# Side-chain replacements in a nanobody against a rhodanese domain

The target is a rhodanese domain-containing protein from Sulfolobaceae.

Target sequence: MTQVIESYSSPFYKNIIDLPPSMVRKLWKSGKIMILDIRTPQEYEEHHIPGAILAPLDYLEHLTELFEDKEVAVVCEHGNRARYATYGMPHLYKKRAYYMIGGMALWMCLPVA

Starting nanobody: DVQLVESGGGVVQPGGSLRLSCVASGYTVPTNVNGWYRQAPGKEREKVAHIFYGGAIFYADSAKGRFTISRDESKNTVYLQMNSLRPEDTAAYYCRALPYSSTEAYWGQGTLVTVSS

A model of the two together, with the target as the first chain:
Amino acid sequence: MTQVIESYSSPFYKNIIDLPPSMVRKLWKSGKIMILDIRTPQEYEEHHIPGAILAPLDYLEHLTELFEDKEVAVVCEHGNRARYATYGMPHLYKKRAYYMIGGMALWMCLPVA
Amino acid sequence: DVQLVESGGGVVQPGGSLRLSCVASGYTVPTNVNGWYRQAPGKEREKVAHIFYGGAIFYADSAKGRFTISRDESKNTVYLQMNSLRPEDTAAYYCRALPYSSTEAYWGQGTLVTVSS
């Protein structure tokens, strides 16, 4: 069985899991998830996780067909927009979605791997 | 108004290659997501490859390792290089643009690819 619903999950948000940036980085290095960067194009151009998809929050719902069948990590600058984009919009995700706690601000604090 | 015109389709033997082009004209939209879709006879249209703002690229499993999407913004053109073609790649191929400023996509009229011996 290669697809499993986690035995522990919120009954209202079964597909959404909080992860710290260190765990998101492990998943990103494995190549198994899509990083959705929901920040502005300007924030993305300044710096971003290599390979991350720019999917600005204002347009995120229009892009759902492109990511809904994939496991994703949702990333913003400090976590607030990403919390809304996950827990406030749970219908966008047919598979596991990771809310990255603390956003790019905490990501940038990770030790060099 | 954005218009998308595909070209480069044709008949090719298995193992062969084709390069599809999608030229945009009437361009007035900002940054967008570009993609290629295909529809074989009797089947639903399916995703093939996408290139996002900033250059991130994703491929359907059927395309990985064989197809390459690229974009030349100076020519408003998106390409799909298709190598190691198989009979199951036979389909009408459509390019698509989804601007961030719109709830609707623009579609080309399609170009036919036939892979047969």

All structures and outcomes here are computed predictions about the binding interface, not measurements.

## Mutant 1

In the binder's CDR3, S101 grazes target Y59. Does S101V improve the fit?

Result: No, predicted binding is about the same, and the starting design remains the incumbent. V101 gains a backbone hydrogen bond to target Y59 as binder Y100 loses one, perhaps an even trade.

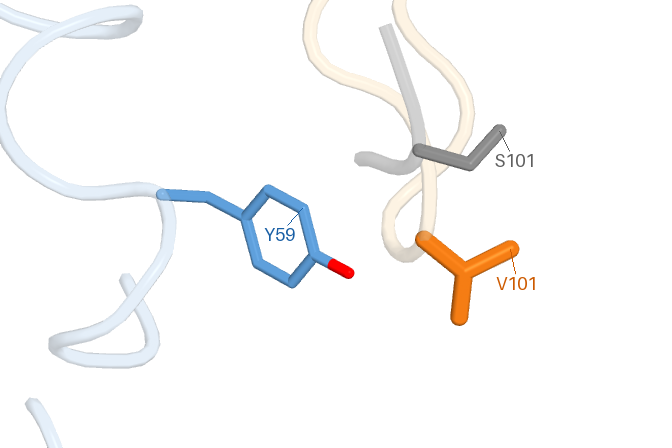
S101V beside target Y59, with the old side chain gray, the new one orange and the target blue. Throughout, dashed lines are the polar contacts of just the one model drawn; the description keeps to bonds found in a majority of the models.

## Mutant 2

Binder V33 brushes target L63 and L66, while binder Y53 and Y100 hydrogen-bond to target E45 and the target L54 backbone, respectively. How does V33Y with Y53F and Y100Q compare with the incumbent?

Result: It is predicted to bind far more weakly. No reliable pose emerges, so the cause cannot be traced.

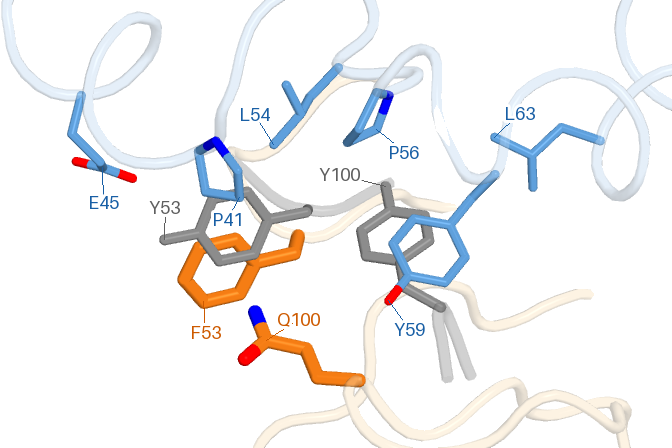
Y53F and Y100Q overlaid on the earlier pose, near target E45, L54 and Y59.

## Mutant 3

In CDR2, A56 rests against target I53. Should we expect A56W to improve the binder?

Result: No, expect a steep decline. The binder cannot be placed with confidence, possibly because tryptophan overfills a space suited to a methyl group.

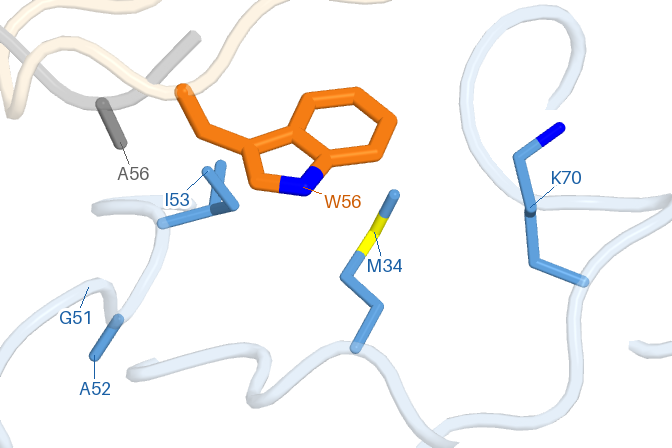
A56W near target M34, I53 and K70.

## Mutant 4

Binder F58 lies against target M34 and I53, and binder T103 against target H62. Is there any benefit from F58L with T103G?

Result: Yes, a predicted benefit, and this becomes the incumbent. L58 contacts target M34 and K70, while the G103 backbone hydrogen-bonds to target H62. Glycine's flexibility may permit that bond, but either replacement could explain the gain.

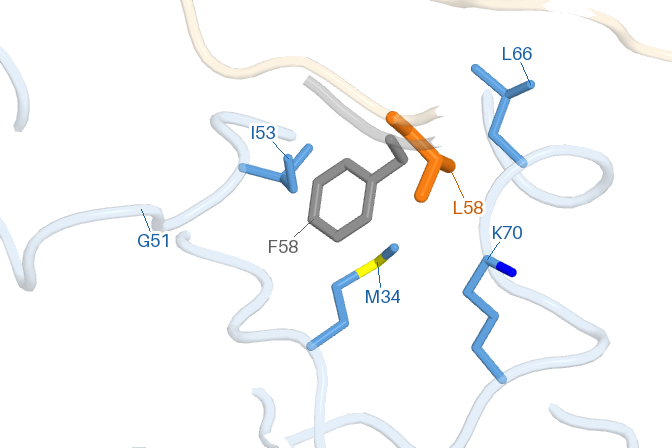
F58L among target M34, I53 and K70.

## Mutant 5

Binder L58 meets target M34 and K70, and binder R96 forms a salt bridge with target E65. Do L58K and R96M improve complementarity?

Result: No, predicted binding worsens. K58 touches target L66 and pairs with target D69, but M96 makes no lasting contact. The new salt bridge may not repay the lost bridge and hydrophobic packing.

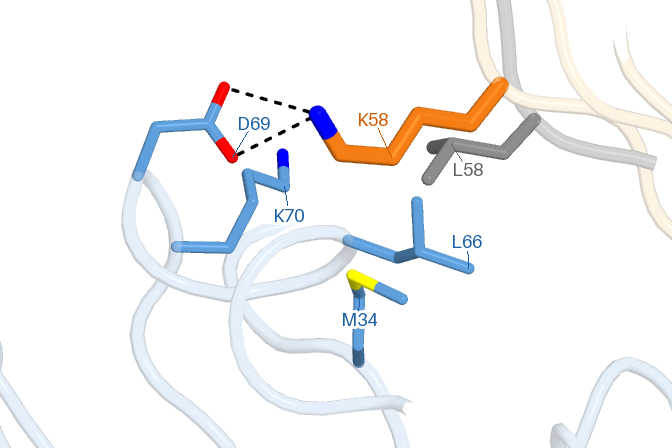
L58K near target M34, L66 and D69.

## Mutant 6

Binder L58 touches target M34 and K70, and the binder's G103 backbone bonds to target H62. How does L58V with G103T compare with the incumbent?

Result: Modelled binding is much the same, and neither is kept. V58 retains target M34, and T103 leans on target Y59 and H62, plausibly offsetting the lost contacts.

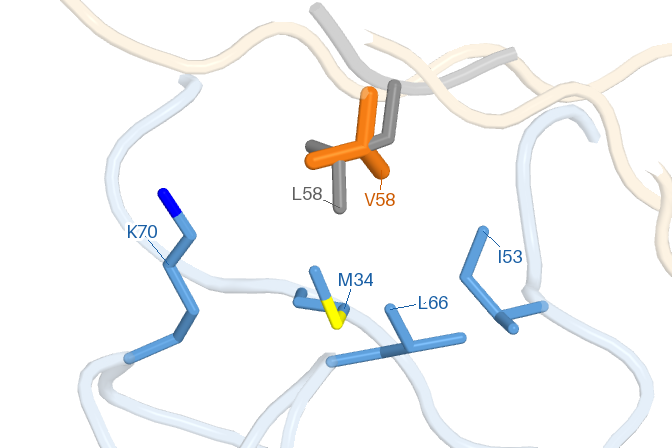
L58V near target M34 and K70.

## Mutant 7

G54 in CDR2 only just reaches target Y44. If we introduce G54S, should we expect improvement?

Result: No, expect a large decline. Serine merely skims target Y44, A52 and I53. The contacts do not clearly explain the loss, though its hydroxyl may be buried without a partner.

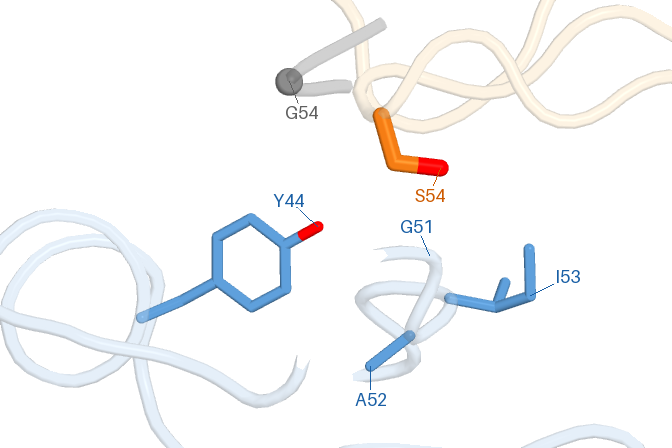
G54S beside target Y44, A52 and I53.

## Mutant 8

Binder Y53 sits against target P41, E45 and L54, hydrogen-bonding to that glutamate. Does Y53W bring any benefit?

Result: Yes, a computed benefit, and W53 joins the incumbent. It keeps the same partners and hydrogen bond, so its larger ring may simply cover the patch better.

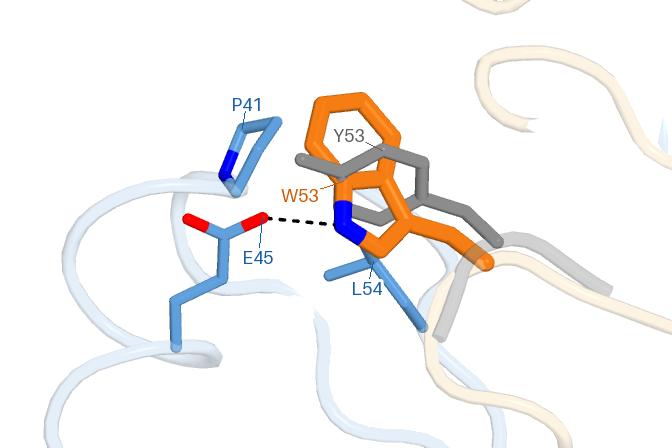
Y53W against target P41, E45 and L54.

## Mutant 9

Binder Y100 bonds to the target L54 backbone and contacts target P56. Binder S102 and G103 graze target Y59. Do Y100T, S102M and G103T improve the fit?

Result: No, predicted binding worsens greatly. M102 settles on target Y59, but T100 hardly reaches the target and T103 has no stable contact. Losing the tyrosine is a plausible cause, though it is not isolated.

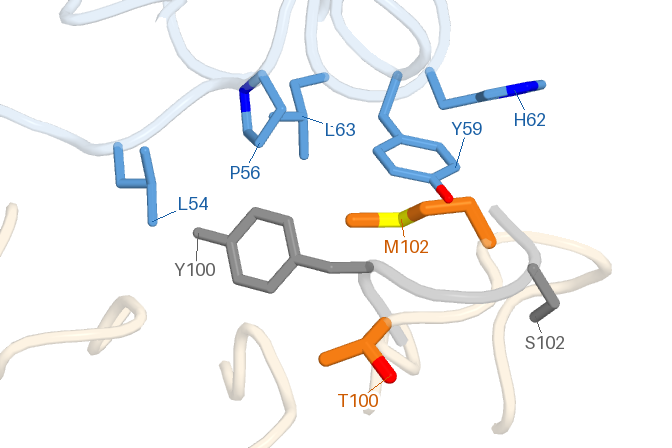
Y100T and S102M near target L54, P56 and Y59.

## Mutant 10

I57 in CDR2 has no consistent target partner. How does I57T compare with the incumbent?

Result: It is predicted to bind about equally and is set aside. Threonine also stays clear of the target, which probably explains the tolerance.

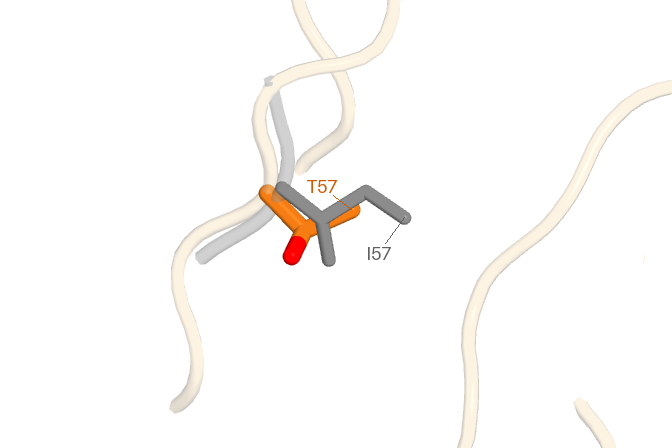
I57T, with no target residue close enough to draw.

## Mutant 11

In CDR3, L98 lightly touches target H62 and L63, and binder S102 brushes target Y59. Should we expect L98T with S102D to help?

Result: No, expect a decline. T98 loses contact, while D102 still only brushes target Y59. Reduced hydrophobic cover or an unpaired charge could be responsible.

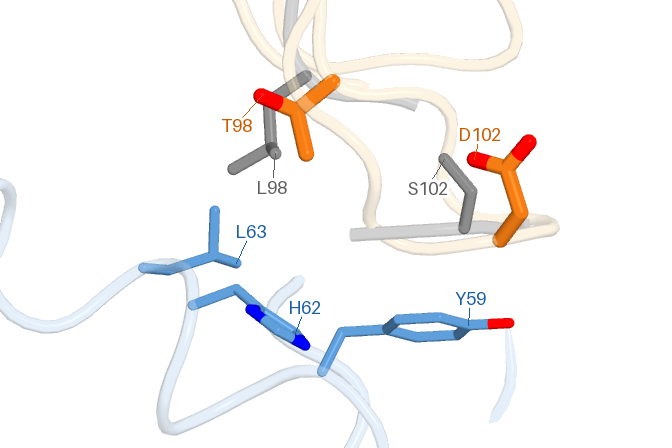
L98T and S102D near target Y59, H62 and L63.

## Mutant 12

A105 in CDR3 makes no lasting target contact. Is there any benefit from A105S?

Result: No predicted benefit and no harm, so the incumbent stands. Serine does not engage the target either, and contact shifts elsewhere seem to cancel.

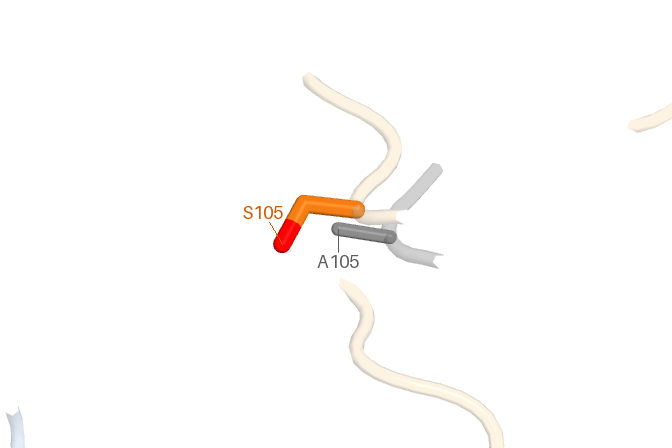
A105S, with no target residue within drawing range.

## Mutant 13

Binder G54, R96 and G103 make glancing contact with target Y44, E65 and H62, respectively. Do G54W, R96H and G103L improve complementarity?

Result: No, computed binding is far worse, with no dependable pose. Bulky residues replacing both glycines may crowd the interface, but their effects cannot be separated from the arginine's removal.

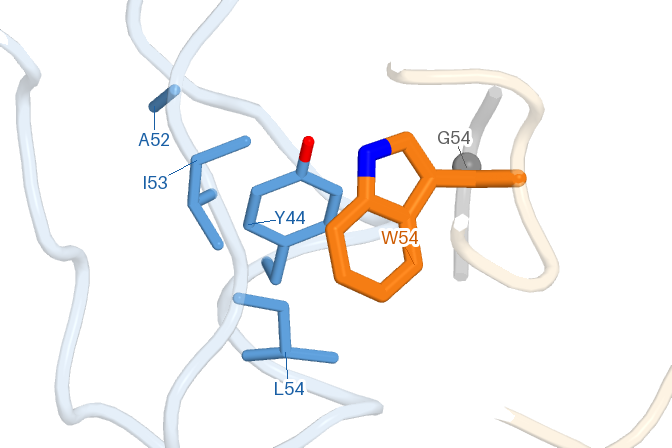
G54W near target Y44, I53 and L54.

## Mutant 14

Binder G54 skims target Y44, while binder I57 and A105 lack steady partners. How does G54L with I57T and A105S compare with the incumbent?

Result: It is predicted to bind far more tightly, and all three enter the incumbent. Binder L54 nestles against target P41, Y44, E45 and L54. Binder W53 now reaches target P56 and Y59, and binder V33 meets target L66. Since I57T and A105S are each neutral alone, the leucine probably drives the gain by filling space that glycine leaves empty and polar serine suits poorly.

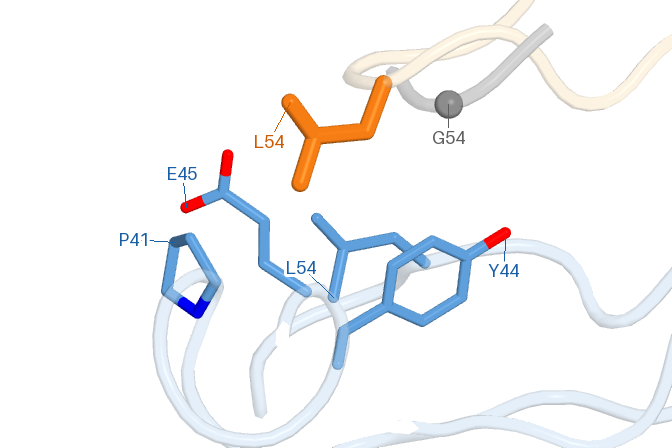
G54L among target P41, Y44, E45 and L54.

## Mutant 15

Binder Y100 bonds to the target L54 backbone and lies against target P56, Y59 and L63. Binder G103 grazes target H62. Should we expect improvement from Y100W with G103L?

Result: No, expect a sharp decline. W100 contacts target P41 and L54 without the tyrosine's bond, and L103 meets target Y59 and H62. Binder W53 loses target P56 and Y59, suggesting that the added bulk disturbs neighboring packing.

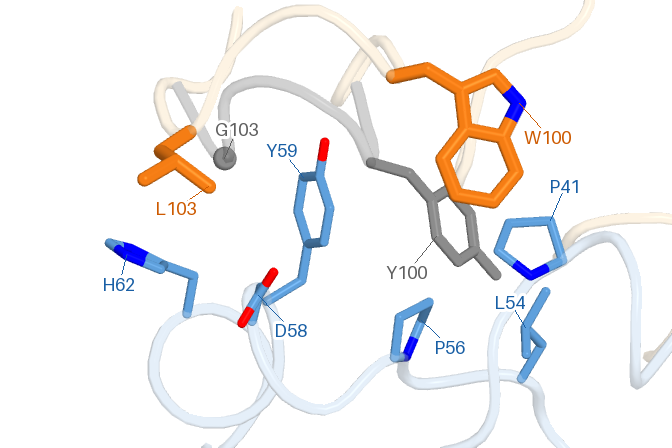
Y100W and G103L near target P41, L54, Y59 and H62, with the old binder overlaid on the new pose.

## Mutant 16

Binder F52 covers target I53 and L66, binder L54 fills the patch around target Y44, and binder S102 brushes target H62. Is anything gained from F52Q, L54V and S102R?

Result: Nothing. They are a major predicted liability and yield no trustworthy pose. Lost hydrophobic packing in CDR2 may contribute, as may the long, charged arginine.

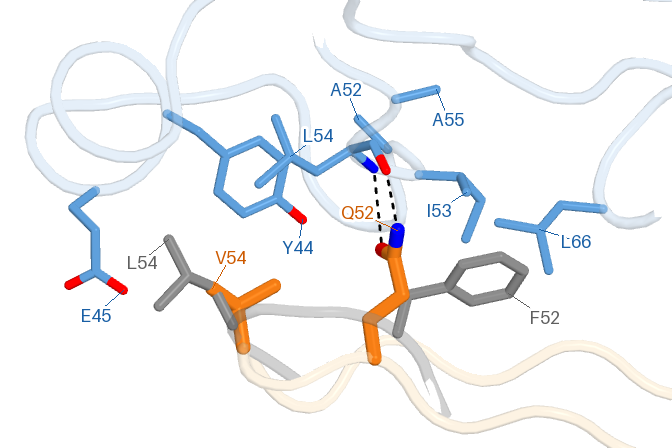
Binder L54V and F52Q near target Y44, I53 and L66.

## Mutant 17

Binder F52 rests on target I53 and L66, and binder S101 skims target Y59 and H62. Do F52K and S101L improve the fit?

Result: No, predicted binding falls steeply and the pose is uncertain. Lysine's charge probably suits those hydrophobic partners poorly, although S101L may share the blame.

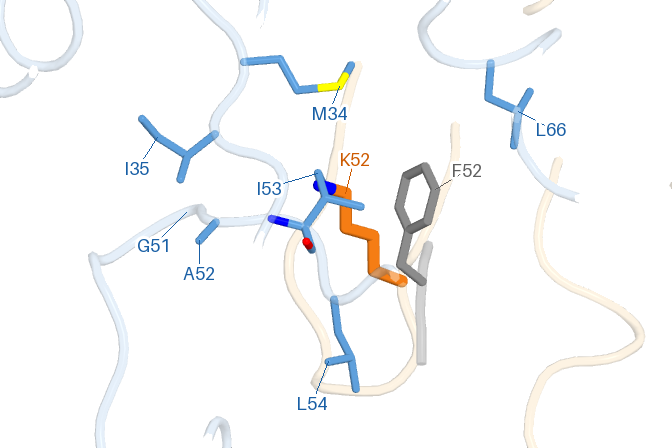
F52K overlaid on the earlier pose, near target I53 and L66.

## Mutant 18

Binder S102 just reaches target H62. How does S102Q compare with the incumbent?

Result: It is predicted to bind far more weakly. Q102 only grazes target Y59. Despite new polar contacts elsewhere, binder W53 loses target P56 and Y59, and binder V33 loses target L66. The longer side chain may shift how the binder sits.

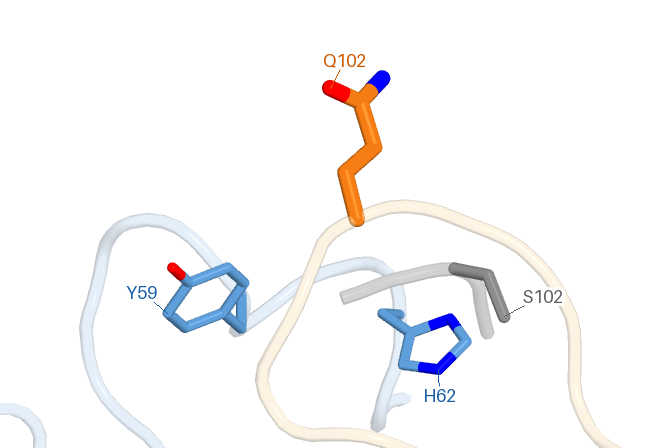
S102Q beside target Y59 and H62.

## What this target wants

Mutant 14 is the best design, predicted to bind far better than the start. It carries Y53W, G54L, I57T, F58L, T103G and A105S.

Final sequence: DVQLVESGGGVVQPGGSLRLSCVASGYTVPTNVNGWYRQAPGKEREKVAHIFWLGATLYADSAKGRFTISRDESKNTVYLQMNSLRPEDTAAYYCRALPYSSGESYWGQGTLVTVSS

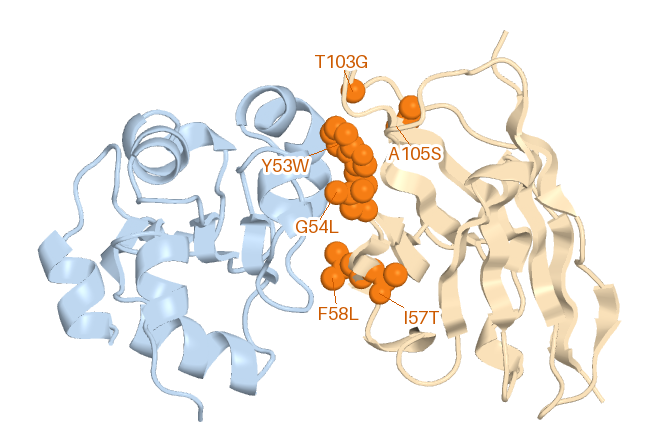
The final complex, with the target pale blue, the binder pale orange and side chains changed from the start as orange spheres.

The predictions favor a hydrophobic CDR2, most clearly tryptophan at binder position 53, over target P41, L54, P56 and Y59, and leucine at binder position 54, beside target Y44. Binder F52 covers target I53 and L66, and an aliphatic residue at binder position 58 meets target M34.

In CDR3, they favor tyrosine at 100 to bond with the target backbone and arginine at 96 to pair with target E65. Support for these two, as for binder F52 and L58, comes from contacts and combined replacements. Binder positions 57, 101 and 105 tolerate the modest changes tried alone.

The predictions argue against serine at binder position 54, bulk at 56 and longer side chains at 102. Even a residue that scarcely contacts the target may need to stay small.